The surface this binder covers is mostly loops, with a little strand alongside, and it mixes small alanines and glycines with aspartates and threonines. It belongs to a head decoration protein from Pseudomonadota.

Target sequence: MAAITADRNTPIRAAEDFEYPVDAGKKIYAGALVVVDTVDNLAKPAVTATTGRCVGVAQALADNSAGADGDVTVKVRRGCFLFKNSAAGDLVDLGDVGLDCYIVDDQTVAKTNGTNTRSVAGKVRDVDADGVWVEI

Starting binder, a two-helix miniprotein: DRAIIISLYSFFLSYYEYNKRILNGLKRIAKTNPPKGIKEKIEKIIKKLKKIIDILTEIIRILINLA

Computed backbone of the complex, before any changes:
């Protein structure tokens, strides 16, 4: 392997929409928060786990319930999305704007990493009565 | 001991990958429409194997957190 020695025309694409192979046996609903898991590099619905690389929100149902690894792919979109807030010590509030929030499940975020049990969801952009606006 | 944790991580990751290969193989066999009695047995085995893989996933996540 070697570094380049001349100018490179690096291919470009929009940074909003991507597609990933889905884990065997998983079903990812449209609107769900999606991770690519470092354990196996497959897309999964977001859950409380330390290995989730948040990649966006599923744009359509991706049902791999009956499939092997990668038999179904999920289209995800990056952007700023509204998710459910947590409660008590995990309640995200305006003091958290600009900071990371953390995955609880595929529709819920929290203020803290749950004593090293959660993965980052994205950046908090706003909080209102309906939940937390998270930029992914 | 960090060396022990790394050794256990490597072992369980290999075990996870092996079980994942079995799961994927069984799911592909199930799609070939085997006789219903055989398909039902395969589906029961798949359910048990999913539970084993979930346990292995949890173990691996714990070991990553300890390392």
């Amino acid at each position: 392997m070697a570094a380049i020695t001349a100018d490179r025309n690096t291919p470009i694409r929009a940074a909003e929409d991507f597609e990933y192979p889905v884990d065997a046996g998983k079903k990812i609903y449209a609107g769900a928060l999606v991770v690519v898991d470092t354990v196996d590099n497959l897309a999964k619905p977001a859950v409380t786990a330390t290995t989730g690389r948040c990649v966006g929100v599923a744009q359509a149902l991706a049902d791999n319930s009956a499939g092997a690894d990668g038999d179904v792919t999920v289209k995800v979109r990056r952007g700023c999305f509204l998710f459910k807030n947590s409660a008590a010590g995990d309640l995200v509030d305006l003091g958290d704007v600009g900071l990371d929030c953390y995955i609880v499940d595929d529709q819920t975020v929290a203020k803290t990493n749950g004593t090293n049990t959660r993965s980052v969801a994205g950046k908090v952009r706003d909080v209102d009565a309906d939940g937390v606006w998270v930029e992914i | 001991d960090r060396a022990i944790i790394i050794s256990l991580y490597s072992f369980f990751l290999s075990y996870y990958e092996y079980n994942k290969r079995i799961l994927n193989g069984l799911k592909r066999i199930a799609k070939t429409n085997p006789p219903k009695g055989i398909k039902e047995k395969i589906e029961k085995i798949i359910k048990k194997l999913k539970k084993i893989i979930d346990i292995l996933t949890e173990i691996i996540r714990i070991l990553i957190n300890l390392a």

Every structure and outcome here is computed, with no lab measurement behind it. Each round makes replacements in the template, meaning the best binder so far, and is judged against it. The starting design has no reliable placement on the target.

Round 1 is K31R, in the binder's first helix, where Lys31 has no contacts we can trust yet. K31R makes predicted binding about the same. Arginine keeps the positive charge on a long side chain, and this conservative swap leaves the placement just as uncertain. The template keeps Lys31.

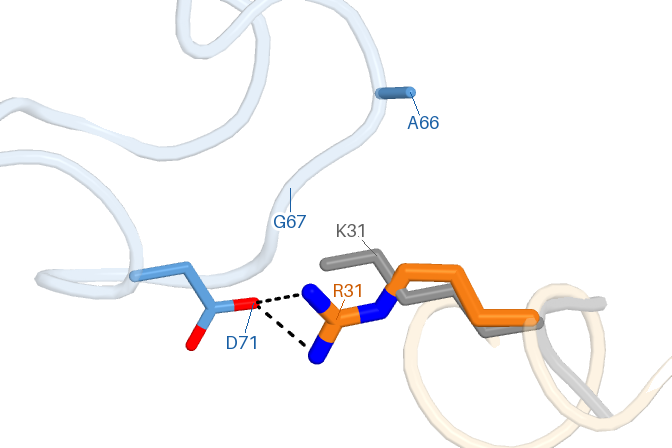
K31R near target Ala66, Gly67 and Asp71, with the old side chain in gray, the new one in orange and target residues in blue. In every panel, a dashed line is a polar contact in that particular model; the text follows the consensus of the predictions, so the two can differ.

Round 2 is Y16T/K20I, at first-helix positions about a turn apart, neither with known partners. Following Y16T/K20I, the complex shows impaired predicted binding. An aromatic ring and a positive charge give way to beta-branched side chains, which suit helices less well. With the pose still unsettled, I can't blame either replacement individually, and both are dropped.

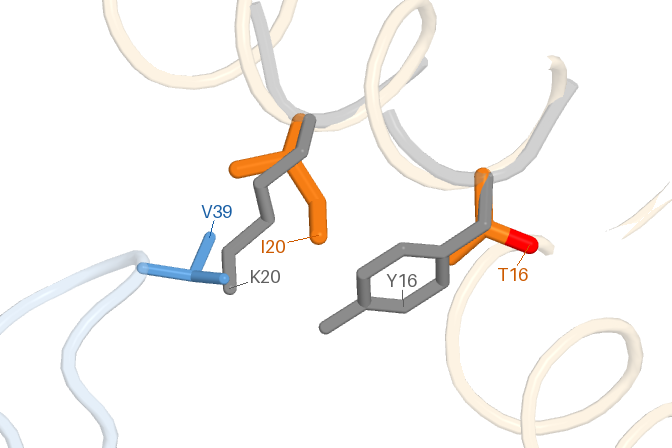
Y16T/K20I near target Val39, with the old binder superimposed on the new pose.

Round 3 tries K20D, again with no dependable contacts for Lys20. Relative to the template, the predicted affinity is lowered. The variant has no trustworthy pose either, but a short, negative side chain could plausibly be unwelcome on a surface rich in aspartates. Lys20 stays.

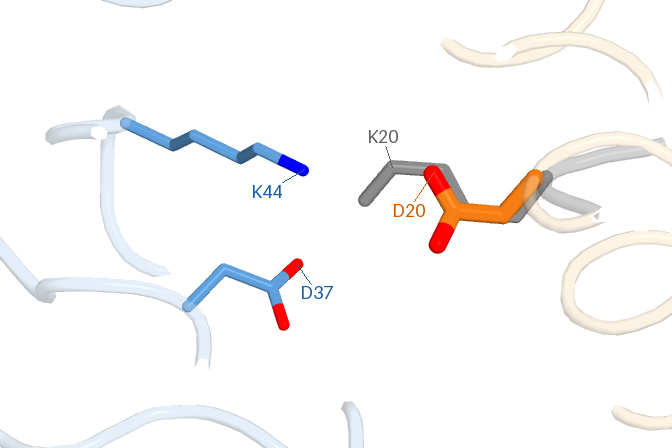
K20D near target Asp37 and Lys44, with the old binder superimposed on the new pose.

Round 4 is Y16D, trading a tyrosine with no established partners for a small acid. If I had to sum up the prediction in a word, it'd be worse. The placement remains unresolved, so contacts can't explain it. Both variants lacking Tyr16 have fallen behind, which tentatively suggests that the ring is useful, and the template keeps it.

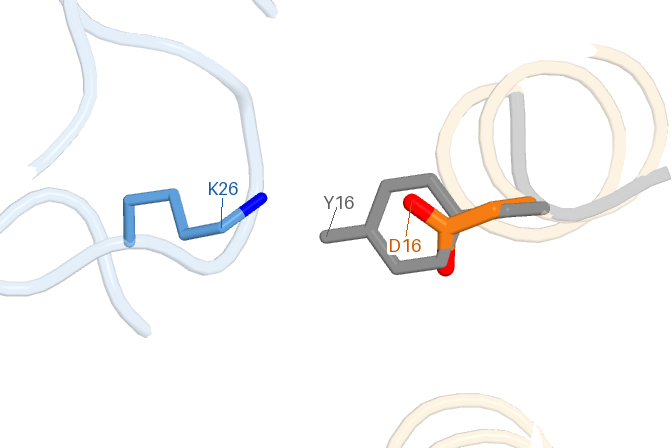
Y16D near target Lys26, with the old binder superimposed on the new pose.

Round 5 is K27Y/I64H, one replacement in each helix, and neither Lys27 nor Ile64 has a defined contact. The predicted binding call is a gain, and the binder now settles into a credible pose. Tyr27 lies against target Ala24, Gly25, Ala66, Gly67 and Ala68, while His64 only grazes target Thr50 and Thr51. Alanines and glycines leave backbone exposed, offering a good bed for a flat ring. That makes Tyr27 the tempting explanation, but this round can't separate the two replacements. Both enter the template.

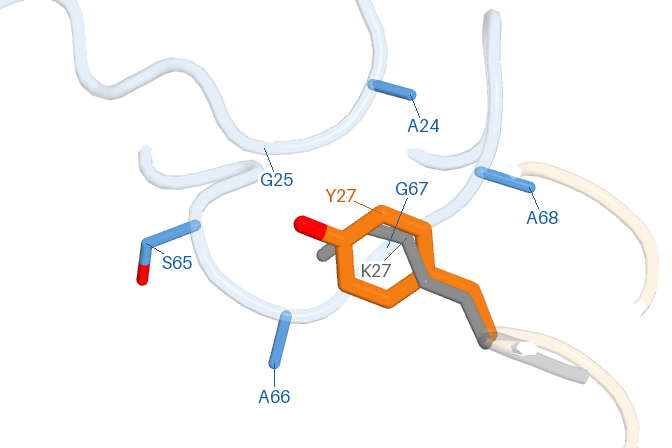
K27Y among target Ala24, Gly25, Ser65, Ala66, Gly67 and Ala68.

Round 6 is L23F/R28E, in the first helix. Binder Leu23 just brushes target Ala24, and binder Arg28 rests against target Ala68. L23F/R28E makes predicted binding much weaker, and the pose becomes unreliable. Phenylalanine may be too bulky there, or the charge reversal may be repelled by target Asp69 and Asp71. Either could be responsible, and neither is kept.

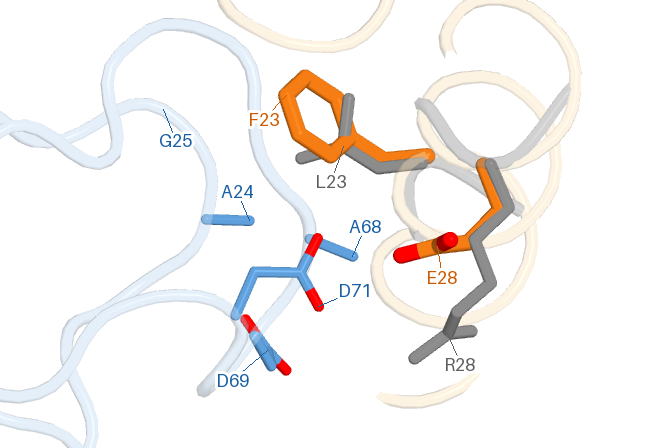
L23F/R28E superimposed on the earlier design's pose, near target Ala24, Gly25, Ala68, Asp69 and Asp71.

Round 7 is K31M. In the current template, binder Lys31 forms a salt bridge with target Asp71. Following K31M, the complex shows severely impaired predicted binding and has no settled pose. Methionine is nearly as long as lysine but uncharged, so the missing charge is the likely cause. That is compatible with the neutral result for arginine, although K31R was tested before there was a dependable pose. Lys31 stays.

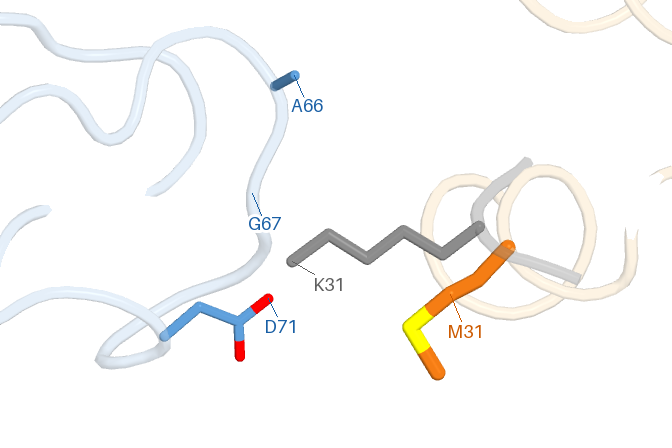
K31M superimposed on the earlier design's pose, near target Ala66, Gly67 and Asp71.

Round 8 is R61E, in the second helix. Binder Arg61 makes a salt bridge with target Asp37, hydrogen bonds to target Thr51 and leans on target Ala49, though it also sits near the like charge of target Lys44. Relative to the template, the predicted affinity is sharply lowered, and the binder can no longer be placed with confidence. My inference is that this template relies on Arg61 to hold Asp37, which a glutamate would repel. The replacement is rejected.

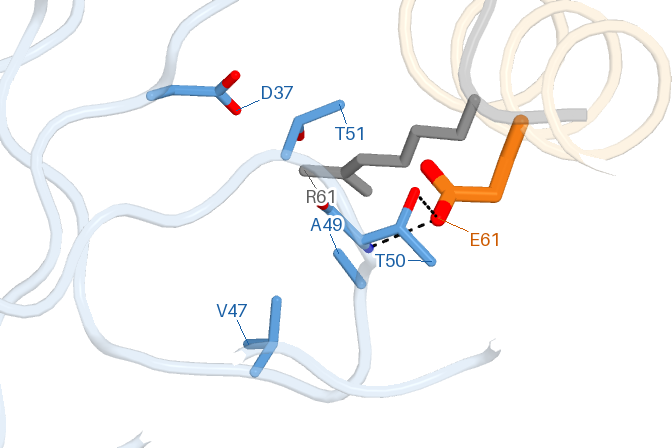
R61E near target Asp37, Val47, Ala49, Thr50 and Thr51.

Round 9 is K41G, at a second-helix position with no consistent target contact. In a word, the prediction is neutral. Gly41 doesn't engage the target either, so removing the side chain seems to cost the interface little, even though glycine tends to loosen helices. The template is unchanged.

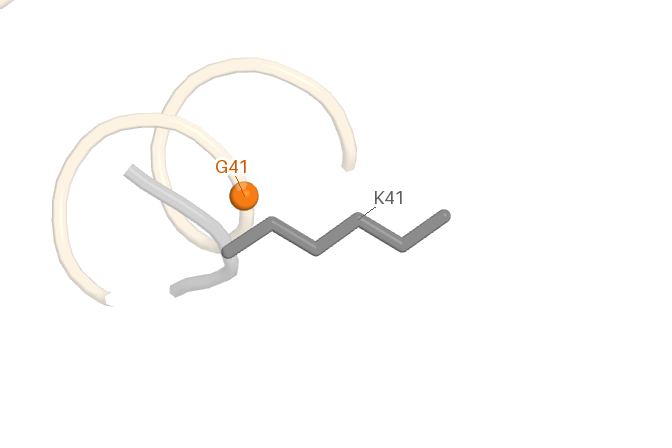
K41G, with no target residue close enough to draw.

Round 10 is T57H, also in the second helix, where Thr57 makes no lasting contact with the target. The predicted binding call is a gain. His57 hydrogen bonds to target Asp37 and nestles against that residue, Val39 and Thr51. Histidine reaches farther than threonine and offers both a flat face and a hydrogen bond donor, which probably suits this partly polar patch. Meanwhile binder Arg61 gives up its salt bridge to Asp37, its contact with target Ala49 and its closeness to target Lys44. His57 joins the template.

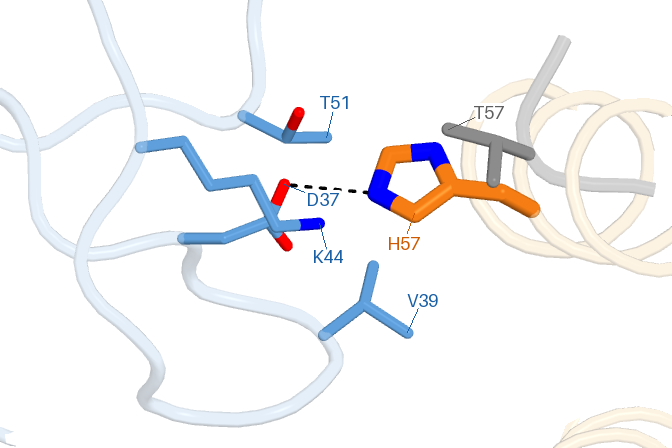
T57H among target Asp37, Val39, Lys44 and Thr51.

Round 11 is K20M. Binder Lys20 now has identifiable partners, forming salt bridges with target Asp23 and Asp69. K20M makes predicted binding far weaker, leaving no dependable pose. A neutral side chain can't offset those clustered acids. The earlier variants with isoleucine or aspartate here also lost ground, so a need for positive charge fits all three. Lys20 stays.

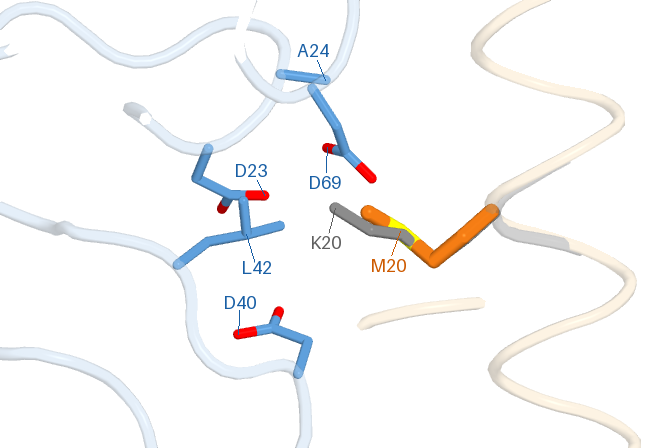
K20M superimposed on the earlier design's pose, near target Asp23, Ala24, Asp40, Leu42 and Asp69.

Round 12 returns to R61E, in a template where binder Arg61 merely rests against target Thr51. Following R61E, the complex shows improved predicted binding. Glu61 fits against target Ala49, Thr50 and Thr51, hydrogen bonding to both the backbone and the side chain of Thr50, and binder Asn65 comes to lie against Thr50 too.

The only sequence difference from round 8 is His57. With histidine attending to target Asp37, position 61 is apparently free to serve the threonine loop, where a carboxylate can accept hydrogen bonds. A replacement that fails in one background can be worth retrying once a neighbor changes. Glu61 goes into the template.

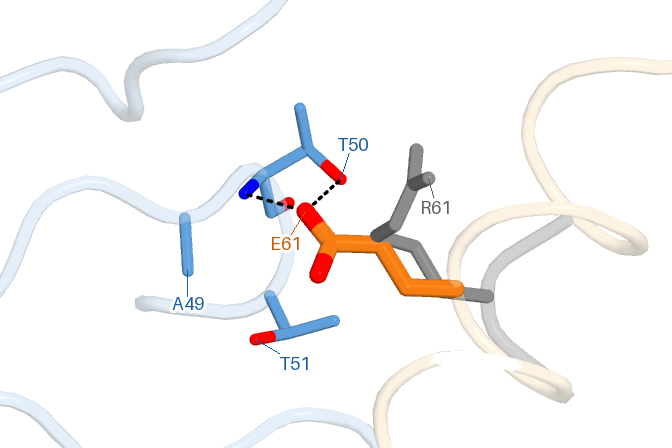
R61E beside target Ala49, Thr50 and Thr51.

Round 13 is K50L, in the second helix, where binder Lys50 has only glancing contact with target Gly25. Relative to the template, the predicted affinity is greatly lowered, and the pose turns uncertain. So faint a contact doesn't explain so large a loss. The lysine's charge may help at a distance on this acidic surface, but that is a guess. Lys50 is retained.

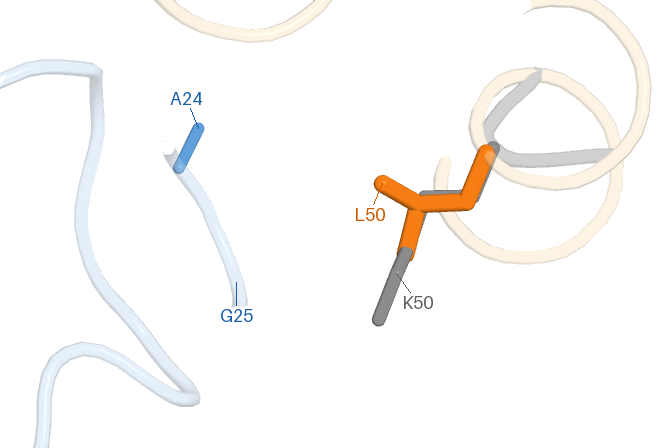
K50L superimposed on the earlier design's pose, near target Ala24 and Gly25.

Round 14 is D1S, at the binder's N-terminus, where Asp1 has no regular partner on the target. My one-word summary of the prediction is neutral. Ser1 has no partner either, which presumably explains why losing the charge matters so little. The template keeps Asp1.

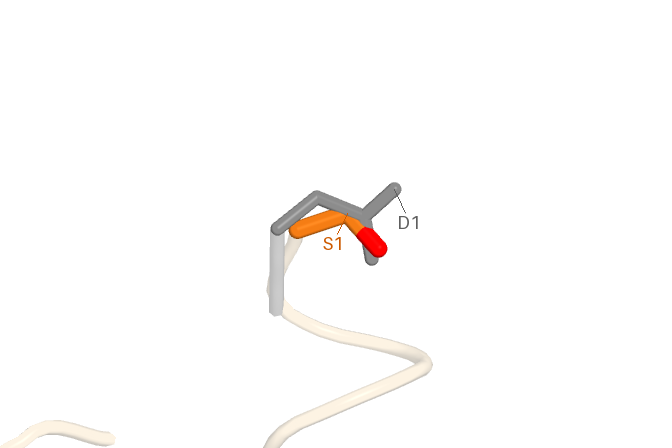
D1S, with no target residue near enough to be shown.

Round 15 is Y27P/H57L. Binder Tyr27 covers the target's alanine and glycine patch, while binder His57 hydrogen bonds to target Asp37 and touches target Val39 and Thr51. The predicted binding call is a heavy loss, with no reliable placement left. Proline removes the ring and disturbs helical hydrogen bonding, and leucine can't donate a hydrogen bond to Asp37. This round can't apportion the damage, and both are discarded.

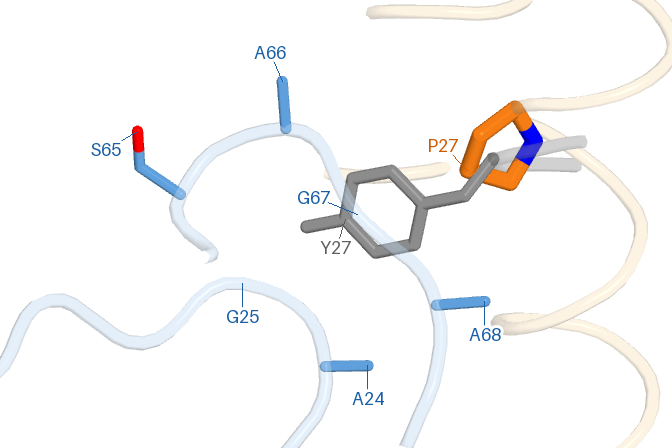
Y27P superimposed on the earlier design's pose, near target Ala24, Gly25 and Ser65 through Ala68.

Round 16 is N24S, in the first helix. Binder Asn24 sits against target Ala68 and Asp69, hydrogen bonding to the backbone and side chain of Asp69. N24S makes predicted binding much weaker. Ser24 keeps only the contact with Ala68. Serine is polar too, but it is probably too short, and its hydroxyl can't reproduce the separate donor and acceptor groups of an amide. Asn24 stays.

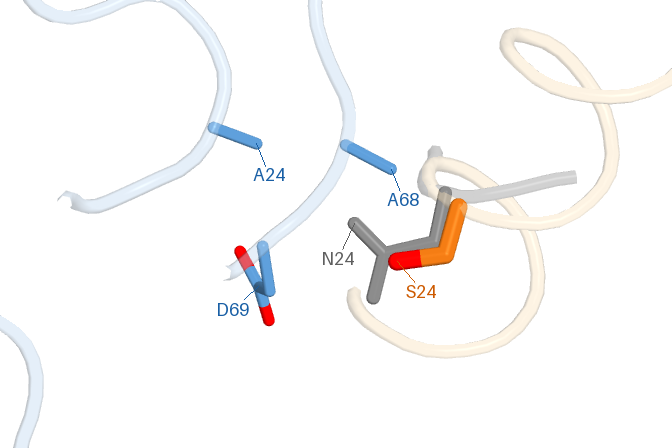
N24S near target Ala24, Ala68 and Asp69.

Round 17 is H57Y/E61P. Binder His57 holds target Asp37 beside Val39 and Thr51, and binder Glu61 hydrogen bonds to target Thr50 while touching its neighbors. Following H57Y/E61P, the complex shows badly impaired predicted binding. Tyr57 still lies against Asp37 and Val39, and it hydrogen bonds to Asp37 and Thr51. Pro61, however, touches only Thr51, and binder Asn65 loses its hydrogen bond and packing with Thr50. I suspect the lost hold on Thr50 and a proline-strained helix, but tyrosine isn't tested alone, so it can't be cleared. Neither is carried forward.

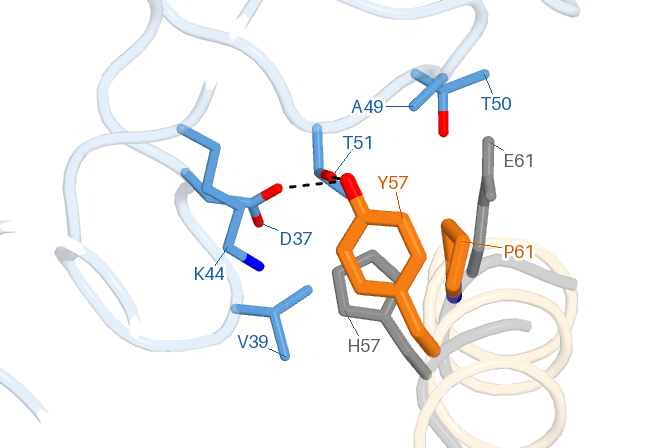
H57Y/E61P among target Asp37, Val39, Lys44, Ala49, Thr50 and Thr51.

Round 18 is Y27P by itself, replacing the ring that spans target Ala24, Gly25 and Ala66 through Ala68. Relative to the template, the predicted affinity is steeply lowered. Pro27 only skims Ala66. Binder Arg28 also leaves Ala68, and binder Lys31 loses its salt bridge to target Asp71. New contacts from binder Lys20 to target Asp69, and from binder Lys50 to the backbone of target Ser65, don't compensate.

The missing ring and a distorted helix probably both contribute. Since Y27P is so damaging alone, round 15 says little about H57L. Tyr27 stays.

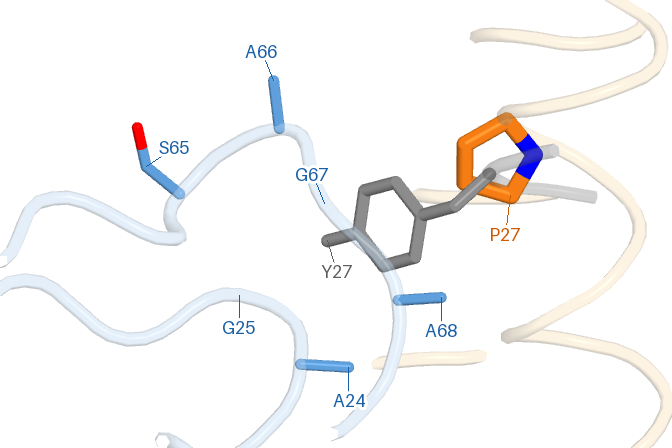
Y27P near target Ala24, Gly25, Ser65, Ala66, Gly67 and Ala68.

Round 19 is I60F/N65L, in the second helix. Binder Ile60 leans on target Val39, and binder Asn65 lies against target Thr50 and hydrogen bonds to it. In a word, the prediction is worse. Phe60 still meets Val39, but Leu65 leaves Thr50 for target Asn116. Binder His57 gains a hydrogen bond to target Thr51, while binder Glu61 loses its packing there. Giving up the amide at Thr50 is a plausible cause, though the larger phenylalanine could share the blame. Both are dropped.

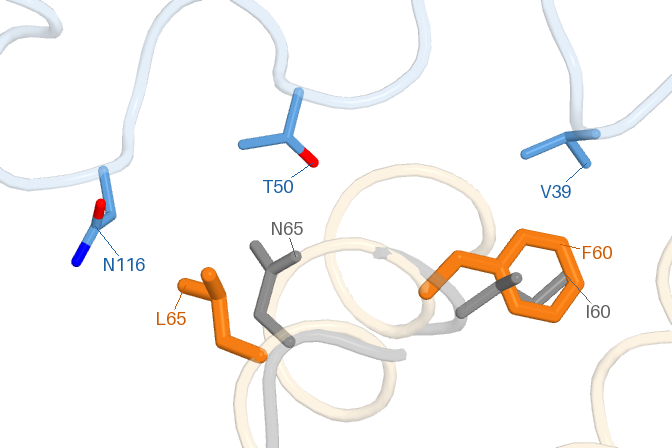
I60F/N65L near target Val39, Thr50 and Asn116.

The best design overall comes from round 12 and carries K27Y/T57H/R61E/I64H. Its predicted binding is far better than that of the starting design, and its interface is modelled with confidence.

Final sequence: DRAIIISLYSFFLSYYEYNKRILNGLYRIAKTNPPKGIKEKIEKIIKKLKKIIDILHEIIEILHNLA

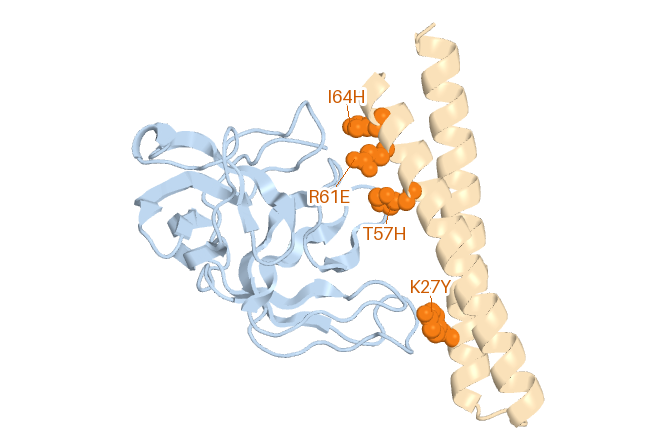
The whole final complex, with the target in pale blue, the binder in pale orange and side chains that differ from the start as orange spheres.

So what does this target want? Along the binder's first helix, the predictions favor positive charges facing the target's aspartates: Lys20 for Asp23, Asp40 and Asp69, and Lys31 for Asp71. Between them they favor an amide at position 24 to hydrogen bond with target Asp69, and a flat aromatic at 27 to cover the alanine and glycine loops. Binder Tyr16, which touches target Val39 and hydrogen bonds to target Asp40, and binder Arg28, against target Ala68, also look worth keeping, on less direct evidence.

Along the second helix, the predictions favor a hydrogen-bonding ring at 57 for target Asp37 and, once that histidine is present, glutamate at 61 for target Thr50. Binder Ile60 supplies a nonpolar contact with target Val39 and binder Asn65 a polar one with Thr50, though neither was varied alone. Binder Lys50 appears to matter for reasons the contacts don't reveal, the contribution of His64 is unresolved, and positions 1 and 41 tolerated the replacements tried.

The predictions argue against swapping the interface lysines for nonpolar residues, shortening Asn24, putting proline into the contacting helices, or removing the partner of target Asp37 before another is in place.